The target is a DUF177 domain-containing protein from Verrucomicrobiota.

Target sequence: MRSTALISIVHSQYSIYINAMERLVIDLALLPEDGQLLEDELSAAIFDLPQNDAKPLGPLVFKLHVQRFGDELLLQGGLKAPFEFMCVRTLTPFRKTISLPEAAMALEIGTRGEIDATEALREEILLSFPAYPRCDEGDEPVKCEINPRYLAVDKPTTDDVDHPPATEGDSRWAALDELENSDKQP

Starting minibinder sequence: GVVRPFKIKFKGKKYYVRLIEEDGKPYADIGIIKNNVMLWARLKIPDFDDDAEKIVLEQMDEIVKEFLQ

Co-folded model of the target and the binder:
């Protein structure tokens, strides 16, 4: 949808701003001694998550100060990426943006003149995933209650209809009054 | 202004130091990564080029208190 300009151009006087790149590669020869602020987006493809895991909903947005300290490259600042999680309680999907405003990572500088920071940023986001996602903790919180309609009987196989053996009695469970609603419902 | 980044080791831990000028005044920023976030403390120093690393090292006991709370 976006026109996907990789570089804002001359007459607009924008800060350098690269949309939706596939890798964050830092060229050490171009890095000032006092560091540099890098602000851009990494494609959601970098997350490469299993189908049954959280689903990325957009790019990893970063705003990082990058500075060399001897044999290490220090990256610090904000990381932010939206995901769709499955609520462990209601089993419904919900949106939650993972936001790390003060992340810090140190990467070893090897013998090459560039450092690819992509995997480090990916890992920092994944480490922040909630272990038990709940829809009341998402970007638009909703009530996190199990819908009673989905409470299942405990019998995995009901070759007979699931009338509990003792409820022949009937009746549907003893709470017959509660069945006024079902009287009106077919 | 001029920034001189270096690392120091103090009591078995690594700290990132950068000499920085703000509003015409020299400082040393001392940082450590703790629990995947960066903590910084700022020390006012008399000058960039004289004994700045020595002054930082002399103050490290106090700086470490800032990080232990």

All structures and effects on binding described here are computed rather than measured, and the predictions may be mistaken.

## Mutant I33V

If the starting binder, the initial reference, receives I33V, it is predicted to bind less strongly. In the binder's third strand, I33 lies against target L74 and A104, whereas valine reaches only A104. The shorter side chain may fill this space less well, although the lost contact need not be the cause. The reference is unchanged.

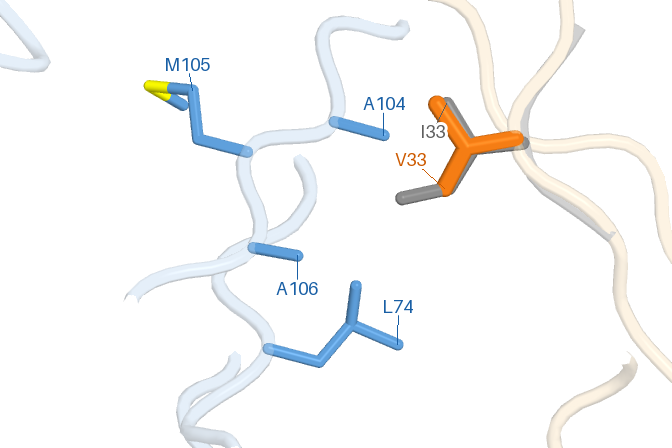
I33V beside target L74, A104, M105 and A106, with the old side chain in gray, the new one in orange and target residues in blue. Dashes in these pictures mark polar contacts in a single prediction; some don't hold up in repeat predictions, and the text doesn't count them.

## Mutant P5A+R18Q+N36S

The binder with P5A+R18Q+N36S is a stronger predicted hit and becomes the reference. In the first strand, A5 keeps proline's contact with target F69 but gives up Q67. In the second, Q18 hydrogen-bonds to target Q67 and rests on F69, where arginine only grazed H65 and Q67. Loop residue S36 preserves the backbone hydrogen bond to target A104 and turns packing against E124 into a hydrogen bond. Binder V2 and W40 also gain contacts with target D34 and F69, respectively. The new hydrogen bonds plausibly help, but no substitution can be credited alone.

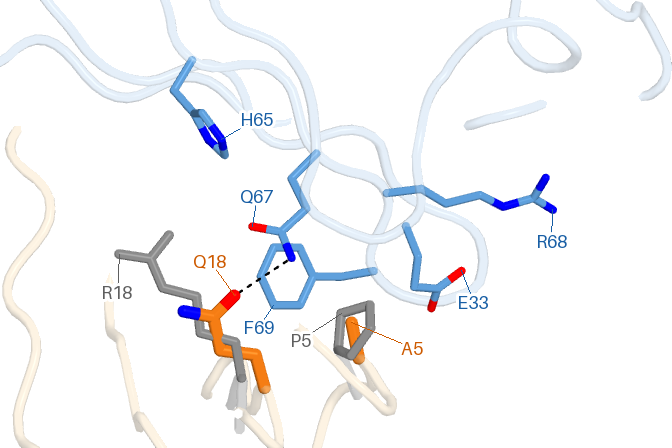
P5A and R18Q near target H65, Q67 and F69.

## Mutant I33L

The I33L mutant is expected to bind better, and is carried forward. In the reference, I33 touches target L74, A104 and M105, while leucine retains only A104. The contacts therefore do not explain the gain; leucine, which branches farther from the backbone, may simply fit more easily.

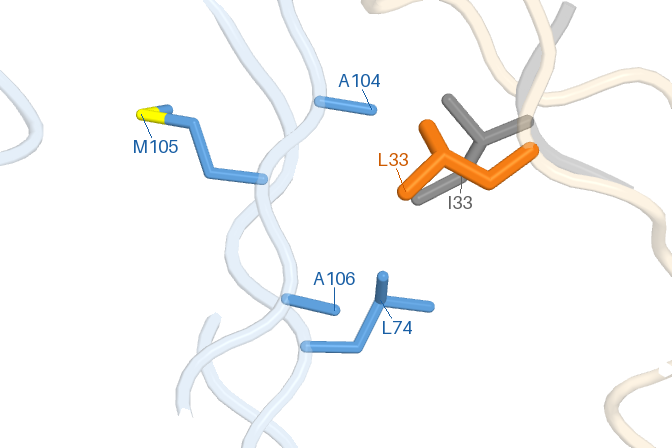
I33L beside target L74, A104 and M105.

## Mutant V2F+K7H+Y16E

Next to the reference, V2F+K7H+Y16E is predicted to bind far worse, with no reliable bound arrangement. Binder V2 originally meets target D34, K7 forms salt bridges with target D71 and E72, and Y16 lies on target F69 while hydrogen-bonding to E72. Removing a positive charge and adding a negative one probably suits this acidic patch poorly.

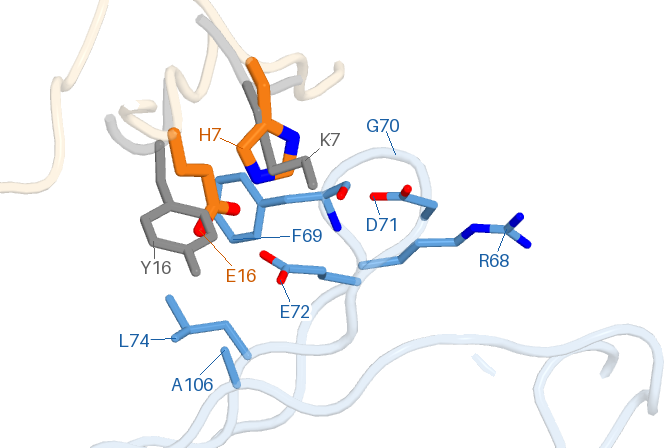
K7H and Y16E laid onto the earlier design's pose, near target F69, D71 and E72.

## Mutant L33K+S36D+W40M

If the reference receives L33K+S36D+W40M, it is expected to bind much less strongly, and its placement becomes uncertain. A charge replaces the leucine beside target A104, and an acid replaces the serine bonded to target E124. Methionine also lacks the indole with which fourth-strand W40 covers target F69, L74 and Q76 and hydrogen-bonds to Q76. Any of these changes could contribute.

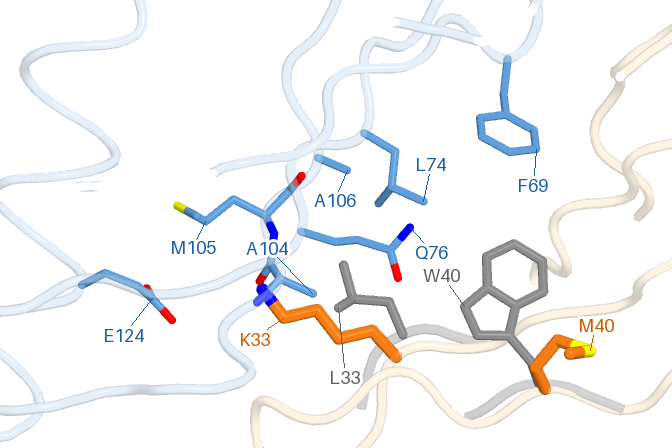
W40M and L33K superimposed on the earlier pose, with target F69, L74, Q76 and A104.

## Mutant K14H+V37A+M38F

The binder with K14H+V37A+M38F is a much weaker predicted hit than the reference. Histidine loses the salt bridge from second-strand K14 to target E72. In the fourth strand, position 37 stays peripheral, and F38 keeps methionine's contacts with target L74 and Q76 but not A104. Among other shifts, binder W40 leaves target L74. Both the lost charge and the rigid ring may be costly.

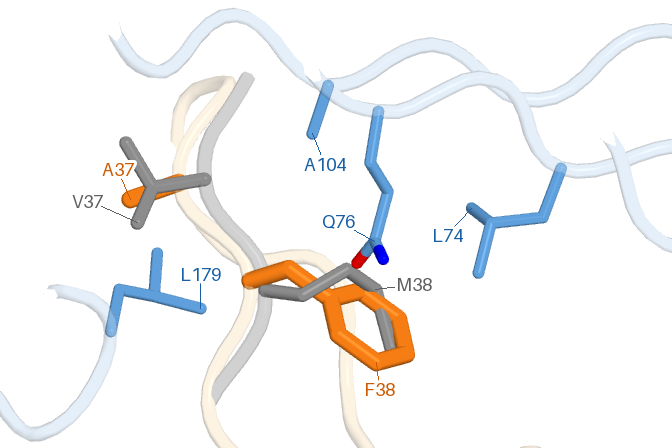
M38F and V37A near target L74, Q76 and A104, with the old binder laid onto the new pose.

## Mutant Y16I+V17I+W40M

The Y16I+V17I+W40M mutant is expected to bind far worse, and yields no dependable complex. Binder V17 only brushes target F69, but Y16 and W40 both press against that ring and hydrogen-bond to target E72 and Q76, respectively. Their replacements are neither aromatic nor able to donate those bonds, which is a likely explanation.

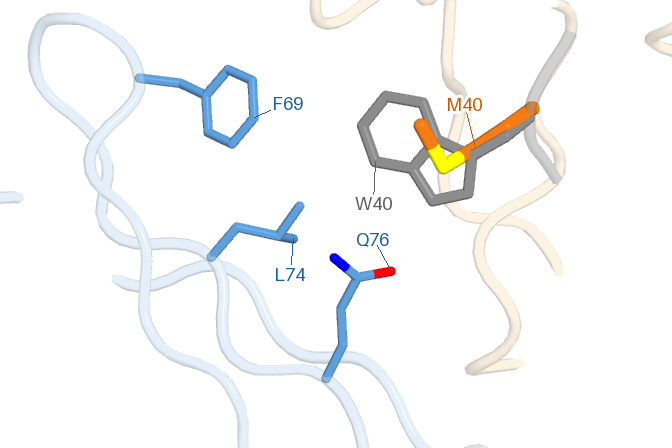
W40M overlaid on the earlier pose, beside target F69, L74 and Q76.

## Mutant K7P

Next to the reference, K7P is predicted to bind worse. Lysine lies along target F69 and E72 and pairs with the charges of D71 and E72, whereas proline merely skims F69 and G70. The missing salt bridges probably matter, and proline is also generally a poor fit within a strand.

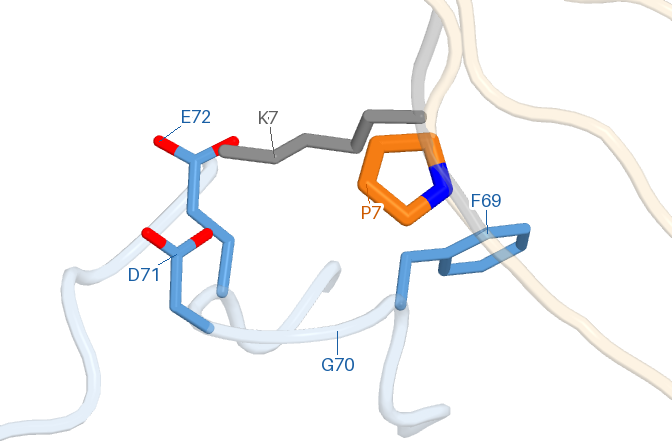
K7P beside target F69, G70, D71 and E72.

## Mutant K7N+Y16F+L33Y

If the reference receives K7N+Y16F+L33Y, it is predicted to bind much less strongly, without a trustworthy binding geometry. The substitutions remove the charge facing target D71 and E72, delete the hydroxyl bonded to E72, and put a large ring where leucine meets target A104. Weaker polar pairing and crowding may combine here.

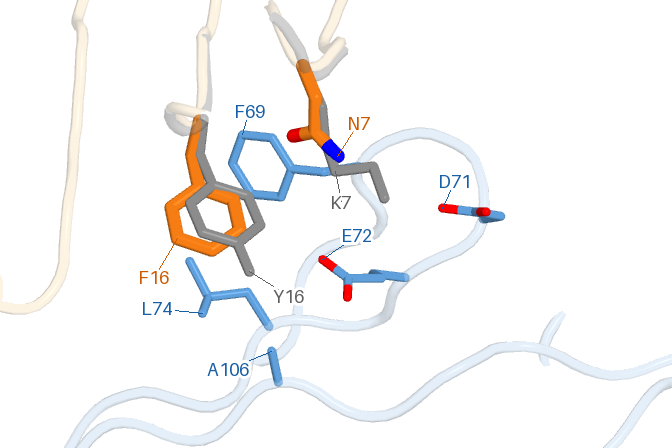
Y16F and K7N laid onto the earlier pose, near target F69, D71 and E72.

## Mutant A5M+F6Y+Q18S

The binder with A5M+F6Y+Q18S is a weaker predicted hit. M5 extends alanine's contact with target F69 to D34 and Q67, while binder position 6 stays marginal. S18 loses the hydrogen bond to target Q67 and most contact with F69. Binder W40 also leaves F69, and V2 loses its backbone bond to target D34. The added packing apparently does not offset these losses.

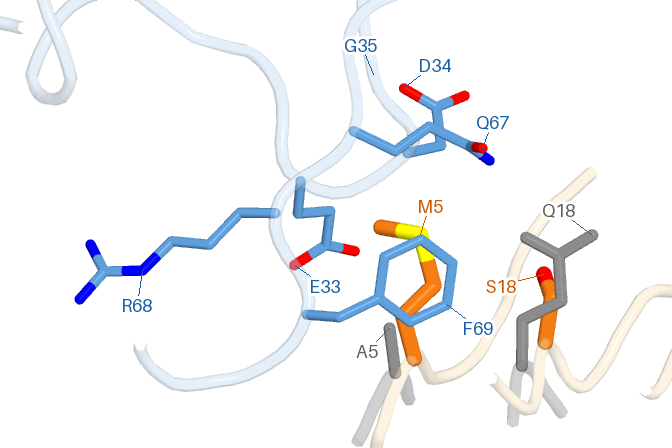
A5M and Q18S near target D34, Q67 and F69.

## Mutant K7R

The K7R mutant is expected to bind worse. Arginine preserves lysine's packing against target F69 and E72 and its salt bridges with D71 and E72; only the backbone hydrogen bond from binder V2 to target D34 disappears. Local contacts do not account for the decline, which suggests that positive charge alone is insufficient here.

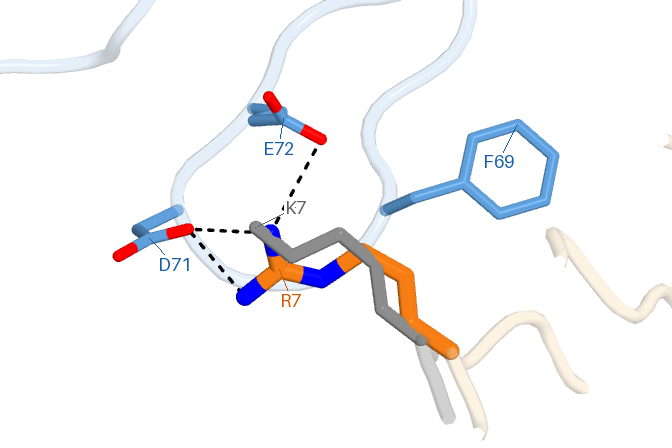
K7R beside target F69, D71 and E72.

## Mutant V2L+V3Q+K7D

Next to the reference, V2L+V3Q+K7D is modelled as binding worse. L2 still touches target D34 but lacks valine's backbone bond, and Q3 loses a faint contact with target E33. D7 exchanges lysine's salt bridges for a hydrogen bond to the backbone of target D71. This brings like charges together, probably at a cost.

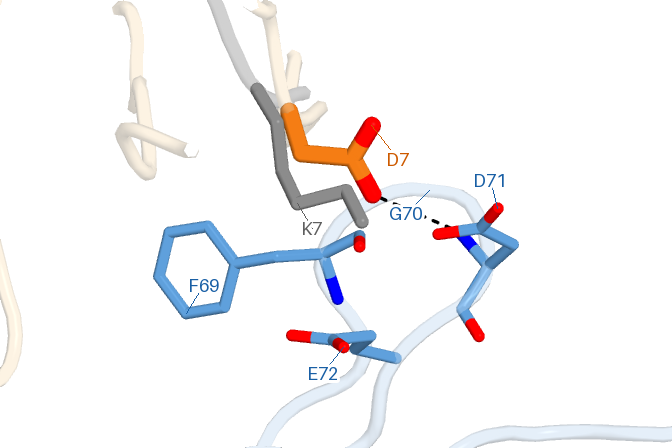
K7D near target F69, G70, D71 and E72.

## Mutant A5E

If the reference receives A5E, it is predicted to bind much less strongly. Glutamate keeps the contact with target F69 and adds packing and a hydrogen bond with Q67. However, binder V2 detaches from target D34, and K7 no longer lies against target E72. A larger, acidic side chain may unsettle the first strand on this already acidic surface.

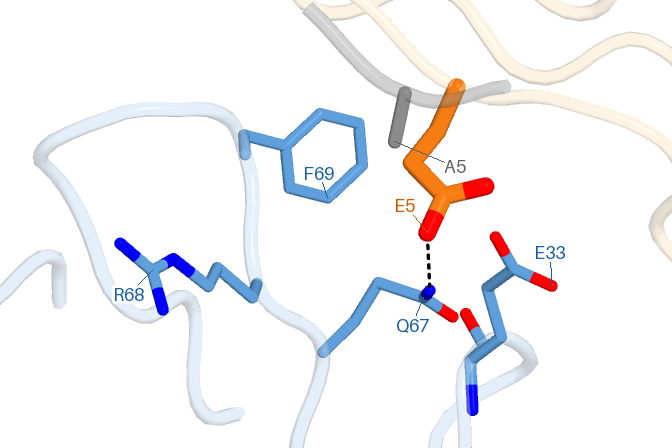
A5E beside target E33, Q67, R68 and F69.

## Mutant L33F

The binder with L33F is a far weaker predicted hit. Where leucine touches only target A104, phenylalanine also reaches L74, M105 and A106. Meanwhile, binder S36 loses its hydrogen bonds to the target's A104 backbone and to E124. The ring seems to gain its contacts by displacing the neighbouring loop.

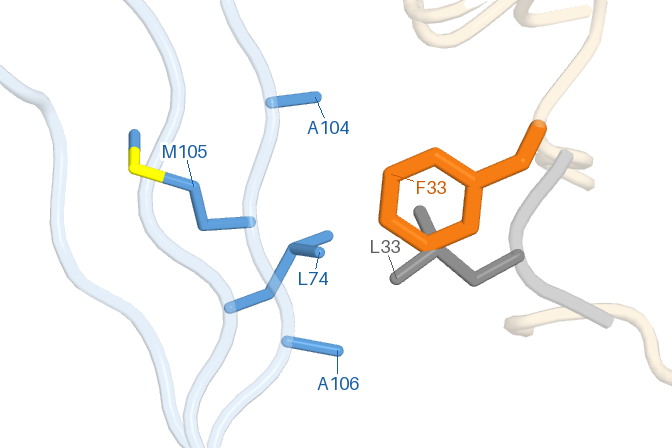
L33F beside target L74, A104, M105 and A106.

## Mutant G1A+V2L+K14R

The G1A+V2L+K14R mutant is expected to bind far worse. A1 loses glycine's slight contact with target D34, and L2 stays against that residue without valine's backbone bond. R14, although still positive, does not maintain the salt bridge to target E72. Losses at either site could be responsible.

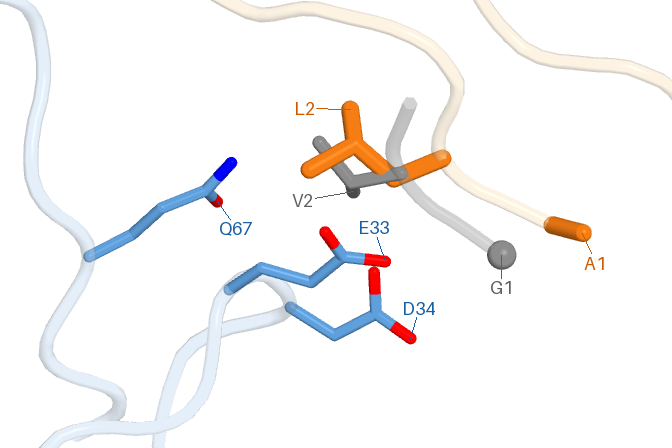
V2L and G1A near target E33, D34 and Q67.

## Mutant R4K+I55Y+K65R

Next to the reference, R4K+I55Y+K65R is predicted to bind better, and so replaces it. K4 lightly touches target E33, where arginine had no persistent contact. Binder helix positions 55 and 65 make no stable target contact before or after, and Q18 ceases to rest on target F69. These contacts leave the improvement unexplained, although an effect on the binder's own fold is possible.

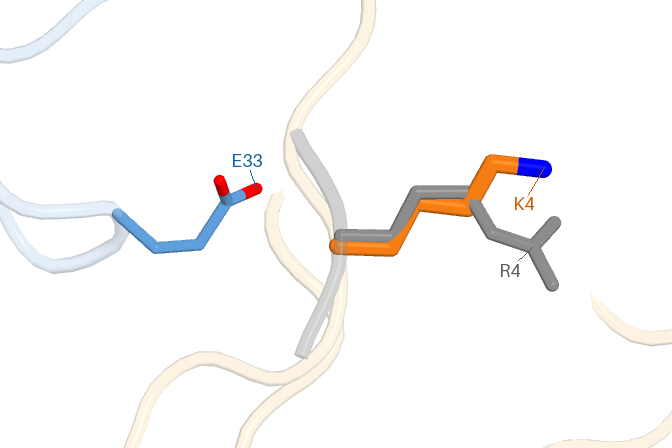
R4K beside target E33.

## Mutant F6Q+K7R+M38T

If the new reference receives F6Q+K7R+M38T, it is expected to bind much less strongly, and cannot be placed reliably. Binder F6 scarcely reaches target F69 but may support the fold, and K7R is unfavorable alone in the previous reference. Threonine is probably too short to span target L74, Q76 and A104 as M38 does.

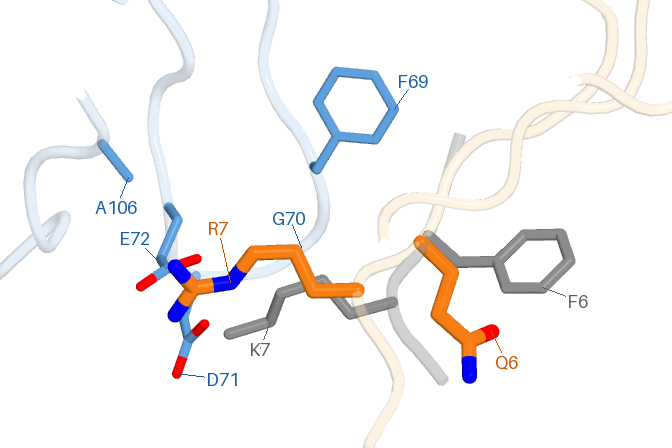
K7R and F6Q superimposed on the earlier pose, near target F69, D71 and E72.

## Mutant Q18Y+S36N+M38A

The binder with Q18Y+S36N+M38A is a weaker predicted hit than the reference. Y18 trades the hydrogen bond to target Q67 for packing against Q67 and F69. N36 keeps the backbone bond to target A104 but loses the bond to E124, and A38 leaves target L74 and only grazes Q76 and A104. Binder W40 also leaves target F69. New contacts from binder A5 and Y16 to target Q67 and L74, respectively, apparently do not compensate.

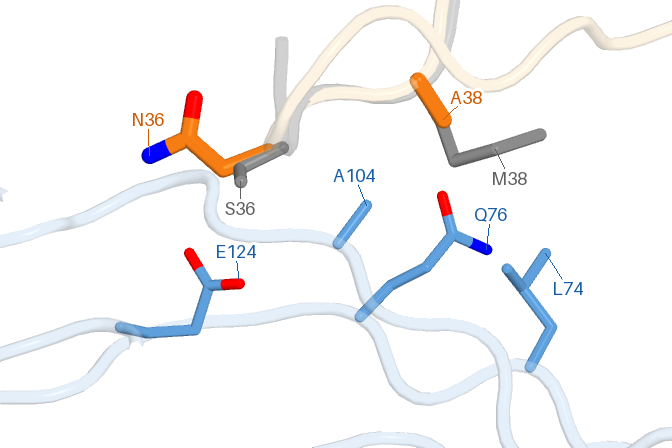
S36N and M38A near target L74, Q76, A104 and E124.

## What the target asks of a binder

The best design overall is R4K+P5A+R18Q+I33L+N36S+I55Y+K65R, which is predicted to bind far better than the starting binder, with a confidently modelled interface.

Final sequence: GVVKAFKIKFKGKKYYVQLIEEDGKPYADIGILKNSVMLWARLKIPDFDDDAEKYVLEQMDEIVREFLQ

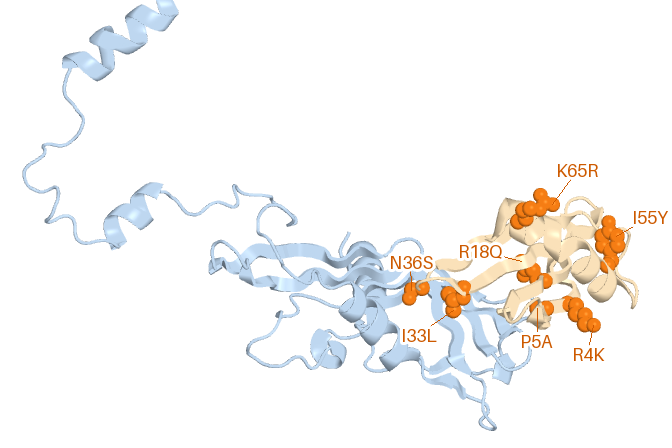
The final complex, with the target in pale blue, the binder in pale orange and side chains that differ from the start as orange spheres.

The predictions favor a binder sheet that covers target F69, L74 and A104 and supplies polar partners around them. Binder Y16 and W40 combine aromatic packing against target F69 with hydrogen bonds to E72 and Q76, while flexible M38 spans target L74, Q76 and A104. The target's acidic D71 and E72 are best met by lysine at binder position 7, with K14 also pairing with E72. Small A5 and medium-sized, aliphatic L33 suit their sites. At the edges, binder V2 meets target E33 and D34, while neutral, polar Q18 and S36 bond to target Q67 and E124, and the S36 backbone pairs with target A104. Only binder positions 5, 7 and 33 are varied alone, so the other preferences are less certain.

The predictions disfavor acids near the target's acidic patches, arginine in place of the salt-bridging lysines, loss of the central aromatic residues, and either valine or a bulky ring at binder position 33. They generally favor preserving the existing hydrogen bonds and salt bridges over enlarging a side chain to touch more of the target.